Editing a minibinder against 2-oxo-4-hydroxy-4-carboxy-5-ureidoimidazoline decarboxylase

The target, from a Chloroflexota bacterium: MEQIPPIAELDALGATALAKALAPLFEGAPLFAARLGLDRPFGSYGALLERARVVALAMPEAEQIALLDAHPRIGAPPATVSPLSFREQGYDRETRDQPSDSVGDPAARTDPAASAEEEPARQQLAIELERLNAAYESRFGFRFVIHVAGRSRADIARVMEELLSAEGQDEKRRALNDVVNIAQDRLVRLRAAEAAG

The starting binder: SIVDYDDLSPDQREIYDRIREKLGGKISESEILEALDVDDLIQLAAIFADIDPEFSEELLDKASELKQELLKREREAA

Folding the sequences together gives this model.
């Protein structure tokens, strides 16, 4: 289970250890985490996230692209994403609908017609997401990143298509802001899990 | 040599070579810590993060020191 220390503990870490401790918030982004860590002590995670937004928007473009490219594609295979990304893409909700031990429950039987209609739609959505990811990356030169915030992948596909018309620098800024919004959501989840344990 | 160049990825080699050239063709710990700017120090520290974590820490500590000095100079110039 991924963990994040209390802010006072994080602020006391050495630079390398602090960068590693930030990995749950900023997966695959050790250079960004190192750059952010230069601003310690933060005093609160709210302050840390505010600094993260400033740093992400101000750092060299190559590092901005690397930060974006560290994120999985929307629709990436469930086995290839971290537990946090798995939940963020909604795969946990899909897998929770697996058959249960419902003895004699006729409602547990899936309507064959409804299942037949849903499967082609899921397959078409996966094809569309693959096309949109490729088009987006071709147009902008970086990975599509969005704070999903509970939206369906179908809703996200529609947003991706609309964003293909955005100006490149505006889209980069939007995506970088959402890296931090994702981190904020992760922080809330990680702190809630720690309090419950 | 402070690193086995053959162990670096192509992207890491590009960064390493640029820094080596900036330092006049030879990399030593003292020249790195005294001559590189914040961006260079952070990029070099990332290369060393798994190779020599103590040196990576020194690079990041120096980057932090330089950043604080630059911020101090900006406030005094305002």
């Amino acid at each position: 289970m991924e963990q994040i220390p209390p802010i006072a503990e994080l602020d006391a870490l050495g630079a390398t250890a602090l960068a590693k401790a930030l990995a749950p918030l900023f997966e695959g982004a050790p250079l960004f985490a190192a750059r952010l860590g230069l601003d310690r002590p933060f005093g609160s995670y709210g302050a840390l996230l505010e600094r993260a937004r400033v740093v992400a928007l101000a750092m060299p473009e190559a590092e901005q692209i690397a930060l974006l490219d560290a994120h999985p594609r929307i629709g990436a295979p469930p086995a290839t994403v971290s537990p946090l990304s798995f939940r963020e893409q909604g795969y946990d909700r899909e897998t929770r609908d697996q058959p249960s031990d419902s003895v004699g429950d006729p409602a547990a039987r899936t309507d064959p017609a409804a299942s037949a209609e849903e499967e082609p739609a899921r397959q078409q959505l996966a094809i569309e997401l693959e096309r949109l990811n490729a088009a987006y990356e071709s147009r902008f030169g970086f990975r599509f990143v969005i704070h999903v915030a509970g939206r369906s992948r179908a809703d996200i596909a529609r947003v991706m298509e609309e964003l293909l018309s955005a100006e490149g620098q505006d889209e980069k800024r939007r995506a970088l802001n959402d890296v931090v919004n994702i981190a904020q959501d992760r922080l809330v989840r990680l702190r809630a899990a720690e309090a419950a344990g | 040599s402070i690193v086995d160049y053959d162990d670096l990825s192509p992207d890491q080699r590009e960064i390493y070579d640029r820094i080596r050239e900036k330092l006049g063709g030879k990399i030593s710990e003292s020249e790195i810590l005294e001559a590189l700017d914040v961006d260079d120090l952070i990029q070099l520290a990332a290369i060393f993060a798994d190779i020599d974590p103590e040196f990576s820490e020194e690079l990041l500590d120096k980057a932090s020191e330089l950043k604080q000095e630059l911020l101090k100079r900006e406030r005094e110039a305002a």

All structures here are computer models, and every effect on binding is predicted from them rather than measured.

1. The first mutant combines A46R in binder helix 3 with E57N, D61A and Q68Y in helix 4. A46 rests against target L31, E57 lies against target G14 and A15 and hydrogen-bonds to A15 and T16, and D61 and Q68 just brush the target. It scores below the starting design, which remains the working design. No reliable binding mode emerges. Arginine may crowd L31, but any of the edits could be responsible.

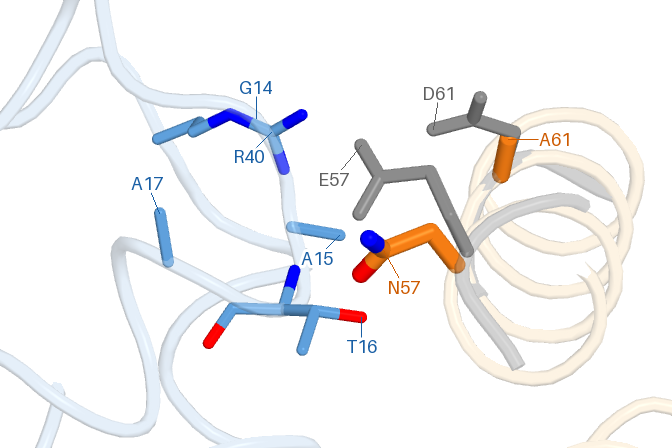
E57N and D61A overlaid on the earlier pose near target G14, A15, T16 and R40, with old side chains gray, new ones orange and target residues blue. These views use one predicted model apiece and draw its polar contacts as dashes; only those that persist from model to model count as bonds in the text.

2. Next come P53L, E57K, L60W and A63D, all in helix 4. P53 grazes target T16 near the E57 hydrogen bonds, L60 sits against target A15 and A34, and A63 meets target L38. Predicted affinity is lower, so the edits are dropped. The placement is uncertain, though reversing the charge at 57 and putting a carboxylate beside a leucine are both plausible costs.

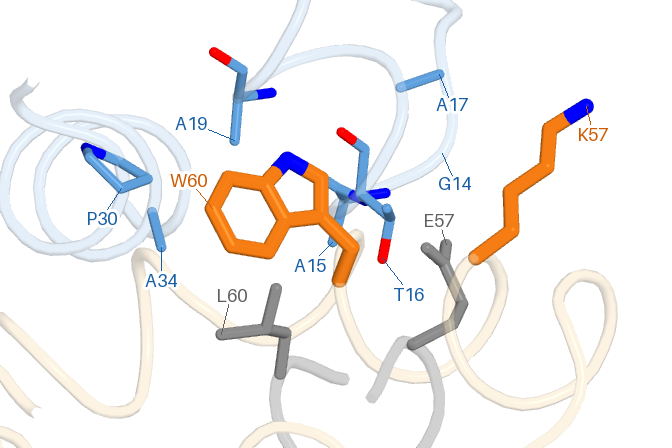
E57K and L60W superimposed on the earlier pose, with target A15, T16 and A34.

3. I42E changes a helix 3 isoleucine that nestles against target L31, R35 and L38. This mutant is predicted to bind more weakly and is set aside. It has no dependable pose. Glutamate might in principle pair with R35, but shedding water next to the leucines probably costs more.

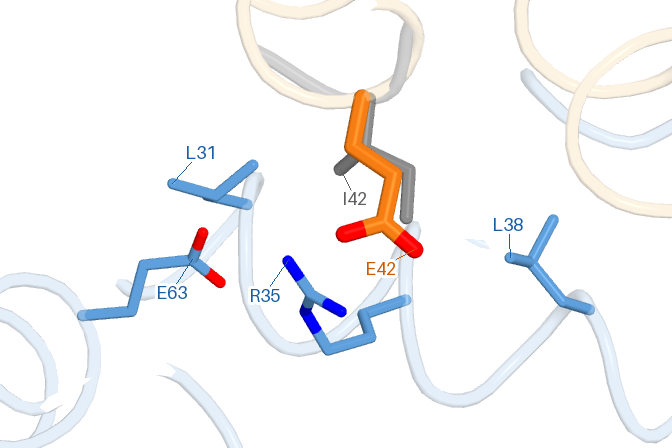
I42E placed on the earlier pose, beside target L31, R35 and L38.

4. E57Y alone replaces the glutamate that hydrogen-bonds to the backbone of target A15 and T16 and to the threonine itself. The result scores below the working design. The model cannot place it with confidence. A small carboxylate likely suits the exposed backbone NH groups at the start of this target helix far better than a bulky ring does.

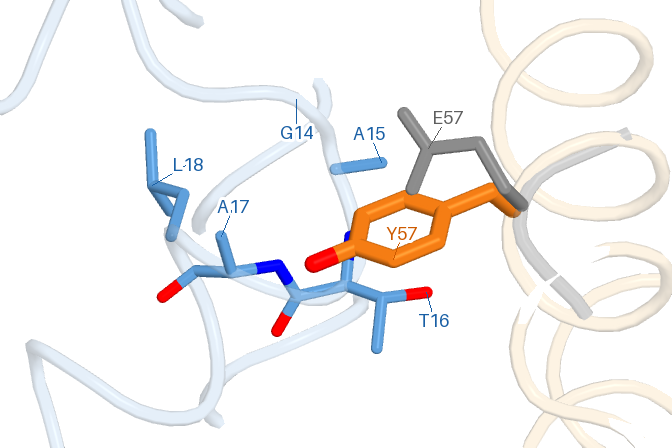
E57Y overlaid on the earlier pose at target G14, A15 and T16.

5. Q68R alters a glutamine farther along helix 4 that only skims target L38. Predicted affinity is higher, and this becomes the working design. R68 makes no consistent contact with the target in this model, so the contacts leave the gain unexplained.

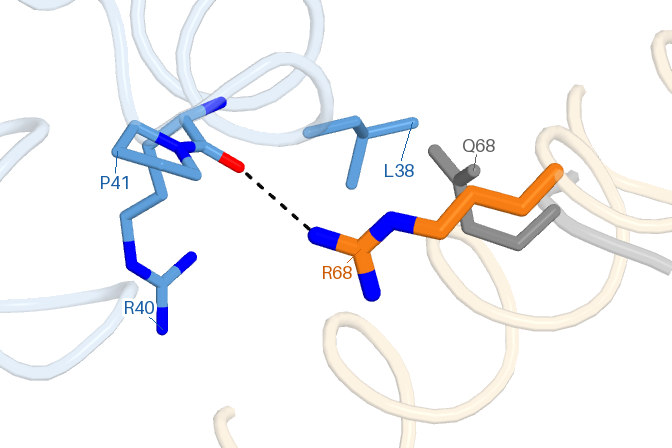
Q68R with target L38, R40 and P41.

6. S56Q lengthens a helix 4 serine in faint contact with target T16. The mutant scores below the working design and is not kept. Its pose is unreliable, but one possibility is that there is too little room beside T16 for glutamine.

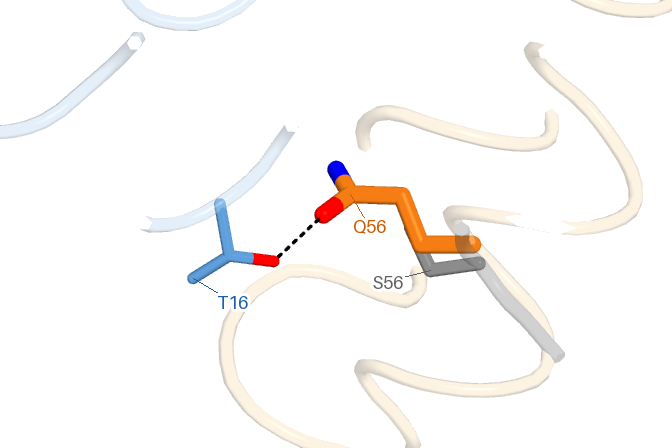
S56Q next to target T16.

7. I42Q, A46G, S56D and E57A go in together. I42 now lies against target R35 and L38, A46 against L31, and S56 and E57 sit by T16. This mutant is predicted to bind much more weakly, and no trustworthy complex forms in the model. The edits remove nonpolar surface from helix 3 and the carboxylate from 57, and glycine may loosen the helix too, so the causes cannot be separated.

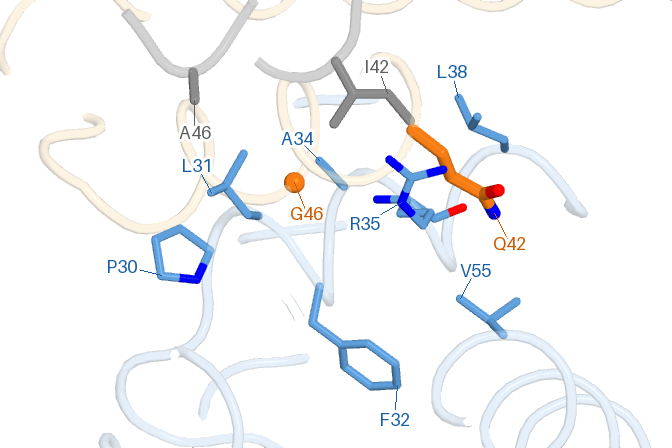
I42Q and A46G superimposed on the earlier pose, near target L31, R35 and L38.

8. I42W puts a large aromatic where isoleucine meets target R35 and L38. Predicted affinity drops, and isoleucine stays. With the pose unresolved, crowding is only an inference, but being hydrophobic is apparently not enough here.

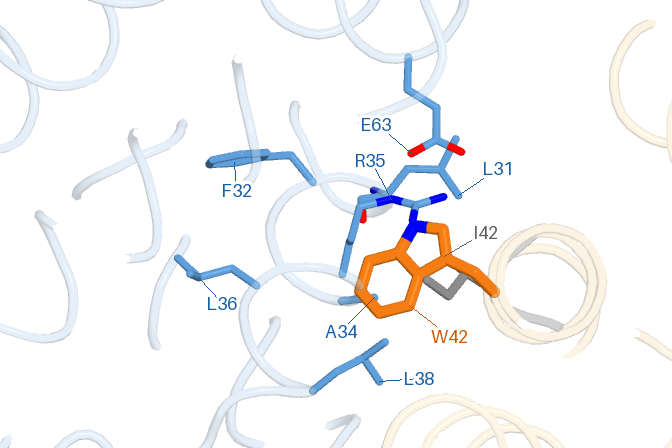
I42W placed on the earlier pose among target L31, A34, R35 and L38.

9. L60Y changes the helix 4 leucine touching target A15, A34 and L38. The mutant scores about level with the working design, which keeps leucine. Tyrosine holds those contacts and adds hydrogen bonds to target R40 and the backbone of G37 and L38. Binder I42 shifts from R35 toward A34, however, and binder A63 loses L38, so gains and losses may cancel.

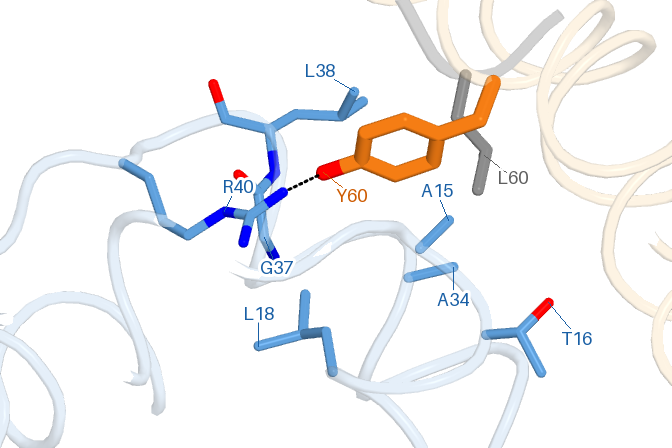
L60Y with target A15, A34, G37, L38 and R40.

10. This mutant carries D39S, Q43L, E57Q and L60M. In helix 3, binder D39 forms a salt bridge with target R35, and Q43 lightly touches target L31 and E63. E57 and L60 hold the region around target A15. It scores far below the working design and yields no convincing pose. Neutralizing the acids at 39 and 57 together is a reasonable suspect, though neither edit is isolated.

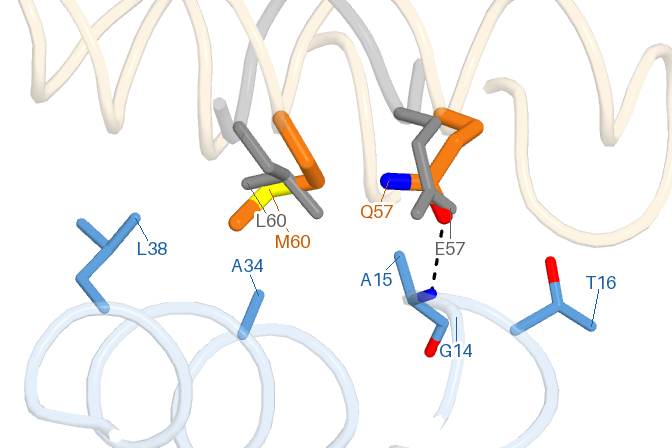
L60M and E57Q near target A15, T16, A34 and L38.

11. A46V enlarges the helix 3 alanine that touches target L31. The mutant is predicted to bind much more tightly and takes over as the working design. Valine reaches target P30 as well as L31, and the backbone of binder E57 gains a hydrogen bond to T16. The extra methyl groups probably fill a shallow nonpolar space that alanine leaves open.

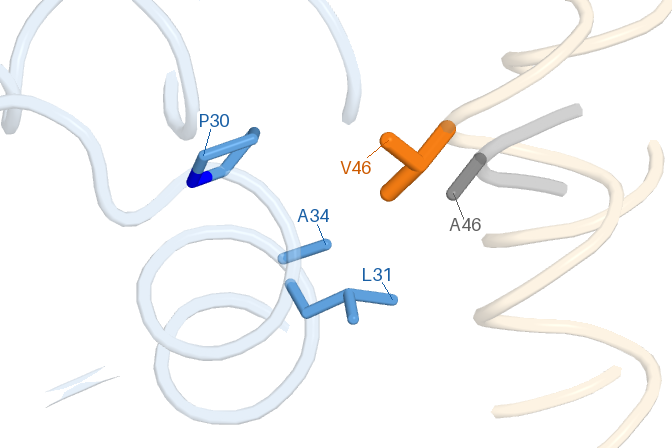
A46V beside target P30, L31 and A34.

12. Q43R replaces a glutamine that now leans on target L31. Predicted affinity is essentially unchanged, and the edit is not adopted here. Arginine keeps the L31 contact and forms a salt bridge with target E63. Such pairs often add little when exposed, since water already serves both charges well.

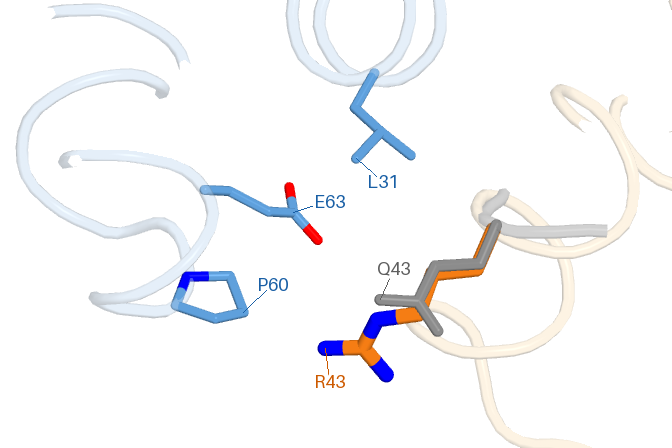
Q43R with target L31, P60 and E63.

13. D39E, L60M, S64Q and K67R are tested as a set. Binder D39 pairs with target R35, L60 covers A15, A34 and L38, S64 hydrogen-bonds to the L38 backbone, and K67 pairs with target D39. The set scores below the working design. The old contacts largely survive, Q64 adds hydrogen bonds to target R40, and R67 touches L38 but sits near the positive target R51. The contacts give no clear cause, although longer side chains may cost more to hold still.

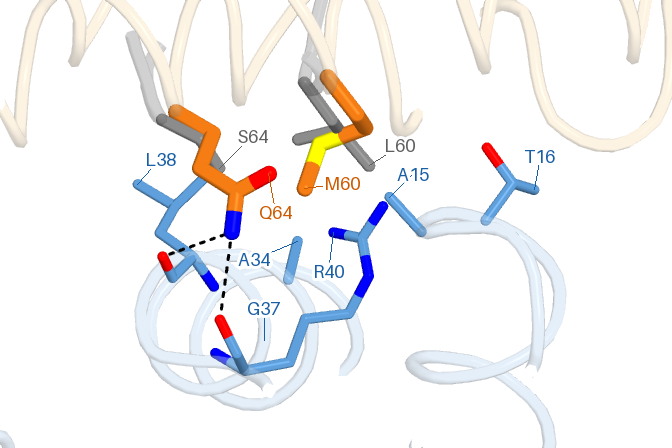
L60M and S64Q near target A15, A34, L38 and R40.

14. D61N removes the charge from a helix 4 residue in marginal contact with target A15 and R40. The score hardly moves, so aspartate stays. Asparagine is just as peripheral, and although binder E57 picks up contacts with A15 and T16, the charge at 61 seems to matter little in this design.

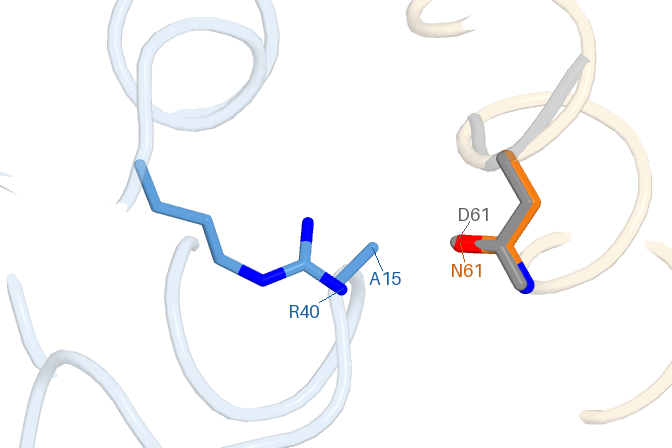
D61N with target A15 and R40.

15. D39E, I42T, E57K and L60K change the binder residues facing target R35, L38 and the G14 to T16 stretch. Predicted affinity is far lower. The binder adopts a different pose, in which E39 still pairs with R35 but T42 scarcely reaches the target and K57 has no lasting partner. K60 leaves A15 and A34, keeps L38 and pairs with target D39. Losing the hold around A15 probably outweighs that new salt bridge.

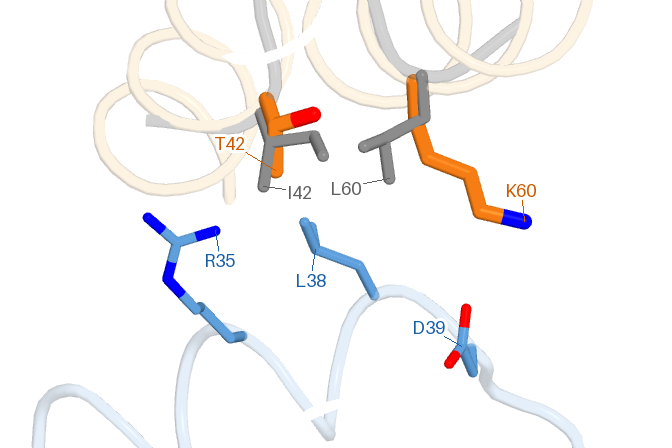
L60K and I42T near target R35, L38 and D39, with the old binder overlaid on the new pose.

16. V38F, I42P and D50E in helix 3 accompany K67Y in helix 4. V38 grazes target R35 and L38, I42 lies against both, D50 pairs with target K20, and K67 with target D39. The mutant scores far below the working design, with no credible pose. Proline could disrupt helix 3 and tyrosine cannot form the salt bridge, but their shares of the loss are unknown.

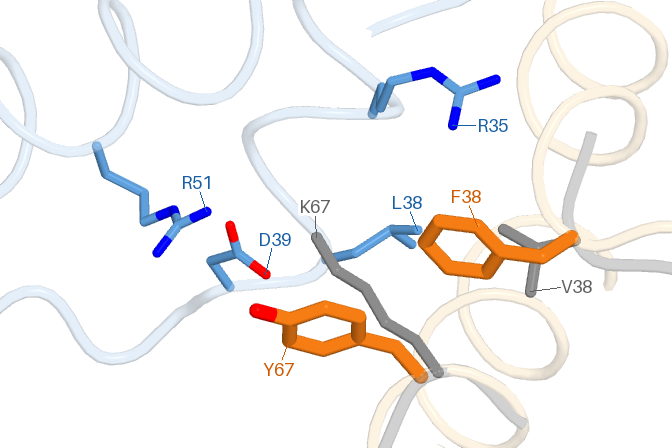
K67Y and V38F superimposed on the earlier pose, with target R35, L38, D39 and R51.

17. A63M extends the helix 4 alanine that touches target L38. Weaker binding is predicted, and alanine is retained. Methionine still meets L38 and some new contacts appear elsewhere, but binder D50 loses its salt bridge to K20 and the E57 backbone loses its bond to T16. The added bulk may nudge the binder out of position.

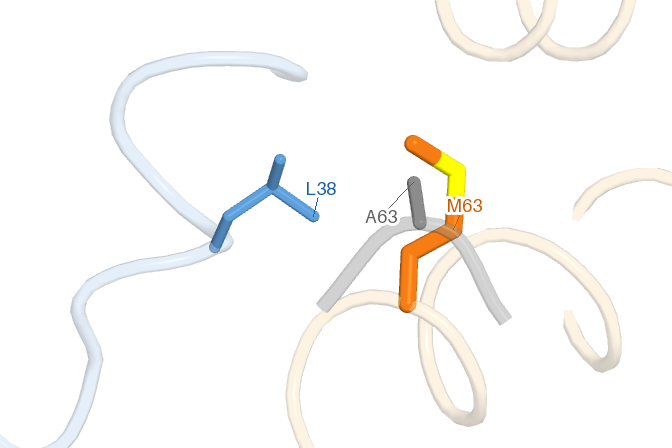
A63M beside target L38.

18. I42A, Q43R, F48M and E57D come together. I42 lies against target R35 and L38, Q43 against L31, and E57 at G14 to T16, while F48 in helix 3 has no regular target partner. This mutant scores above the working design and replaces it. A42 only brushes L31, R43 pairs with target E63 despite lying near R35, and M48 stays off the interface. D57 hydrogen-bonds to both the backbone and side chain of T16, and binder S56 now touches that threonine. The shorter acid may seat helix 4 more snugly, but no edit can take sole credit, and Q43R alone was neutral.

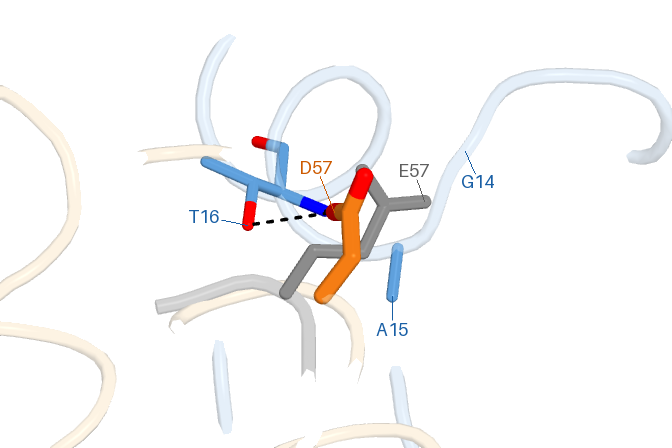
E57D at target G14, A15 and T16.

The best design overall carries I42A, Q43R, A46V, F48M, E57D and Q68R. It has a confidently modelled interface and is predicted to bind much more tightly than the start.

Its sequence: SIVDYDDLSPDQREIYDRIREKLGGKISESEILEALDVDDLARLAVIMADIDPEFSDELLDKASELKRELLKREREAA

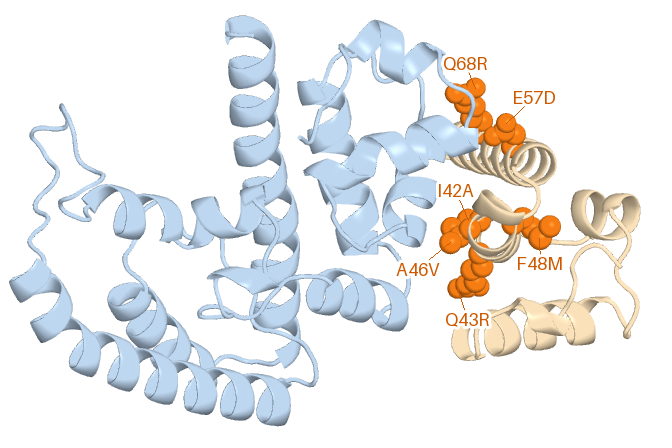
The final complex, with the target pale blue, the binder pale orange and side chains that differ from the start as orange spheres.

For this target, the predictions favor modest nonpolar side chains on the patch formed by its P30, L31, A15, A34 and L38. Valine at binder position 46 gives the clearest single gain. Position 60 suits leucine and tolerates tyrosine, and 63 does better as alanine than methionine. Position 42 can accommodate isoleucine or, alongside other edits, alanine.

Around target T16, the predictions favor an acid at binder position 57 with a small serine at 56. Every mutant lacking that acid scores lower, though only tyrosine is tested alone. The final model also pairs binder D39, R43, D50, D61 and K67 with target R35, E63, K20, R40 and D39, respectively, while binder S64 and R68 hydrogen-bond to the backbone of target L38 and R40. Adding the charge at 43 or removing it at 61 changes little by itself, so extra polar contacts do not guarantee higher predicted affinity. The substitutions the predictions argue against most directly are glutamate or tryptophan at 42, glutamine at 56, tyrosine at 57 and methionine at 63.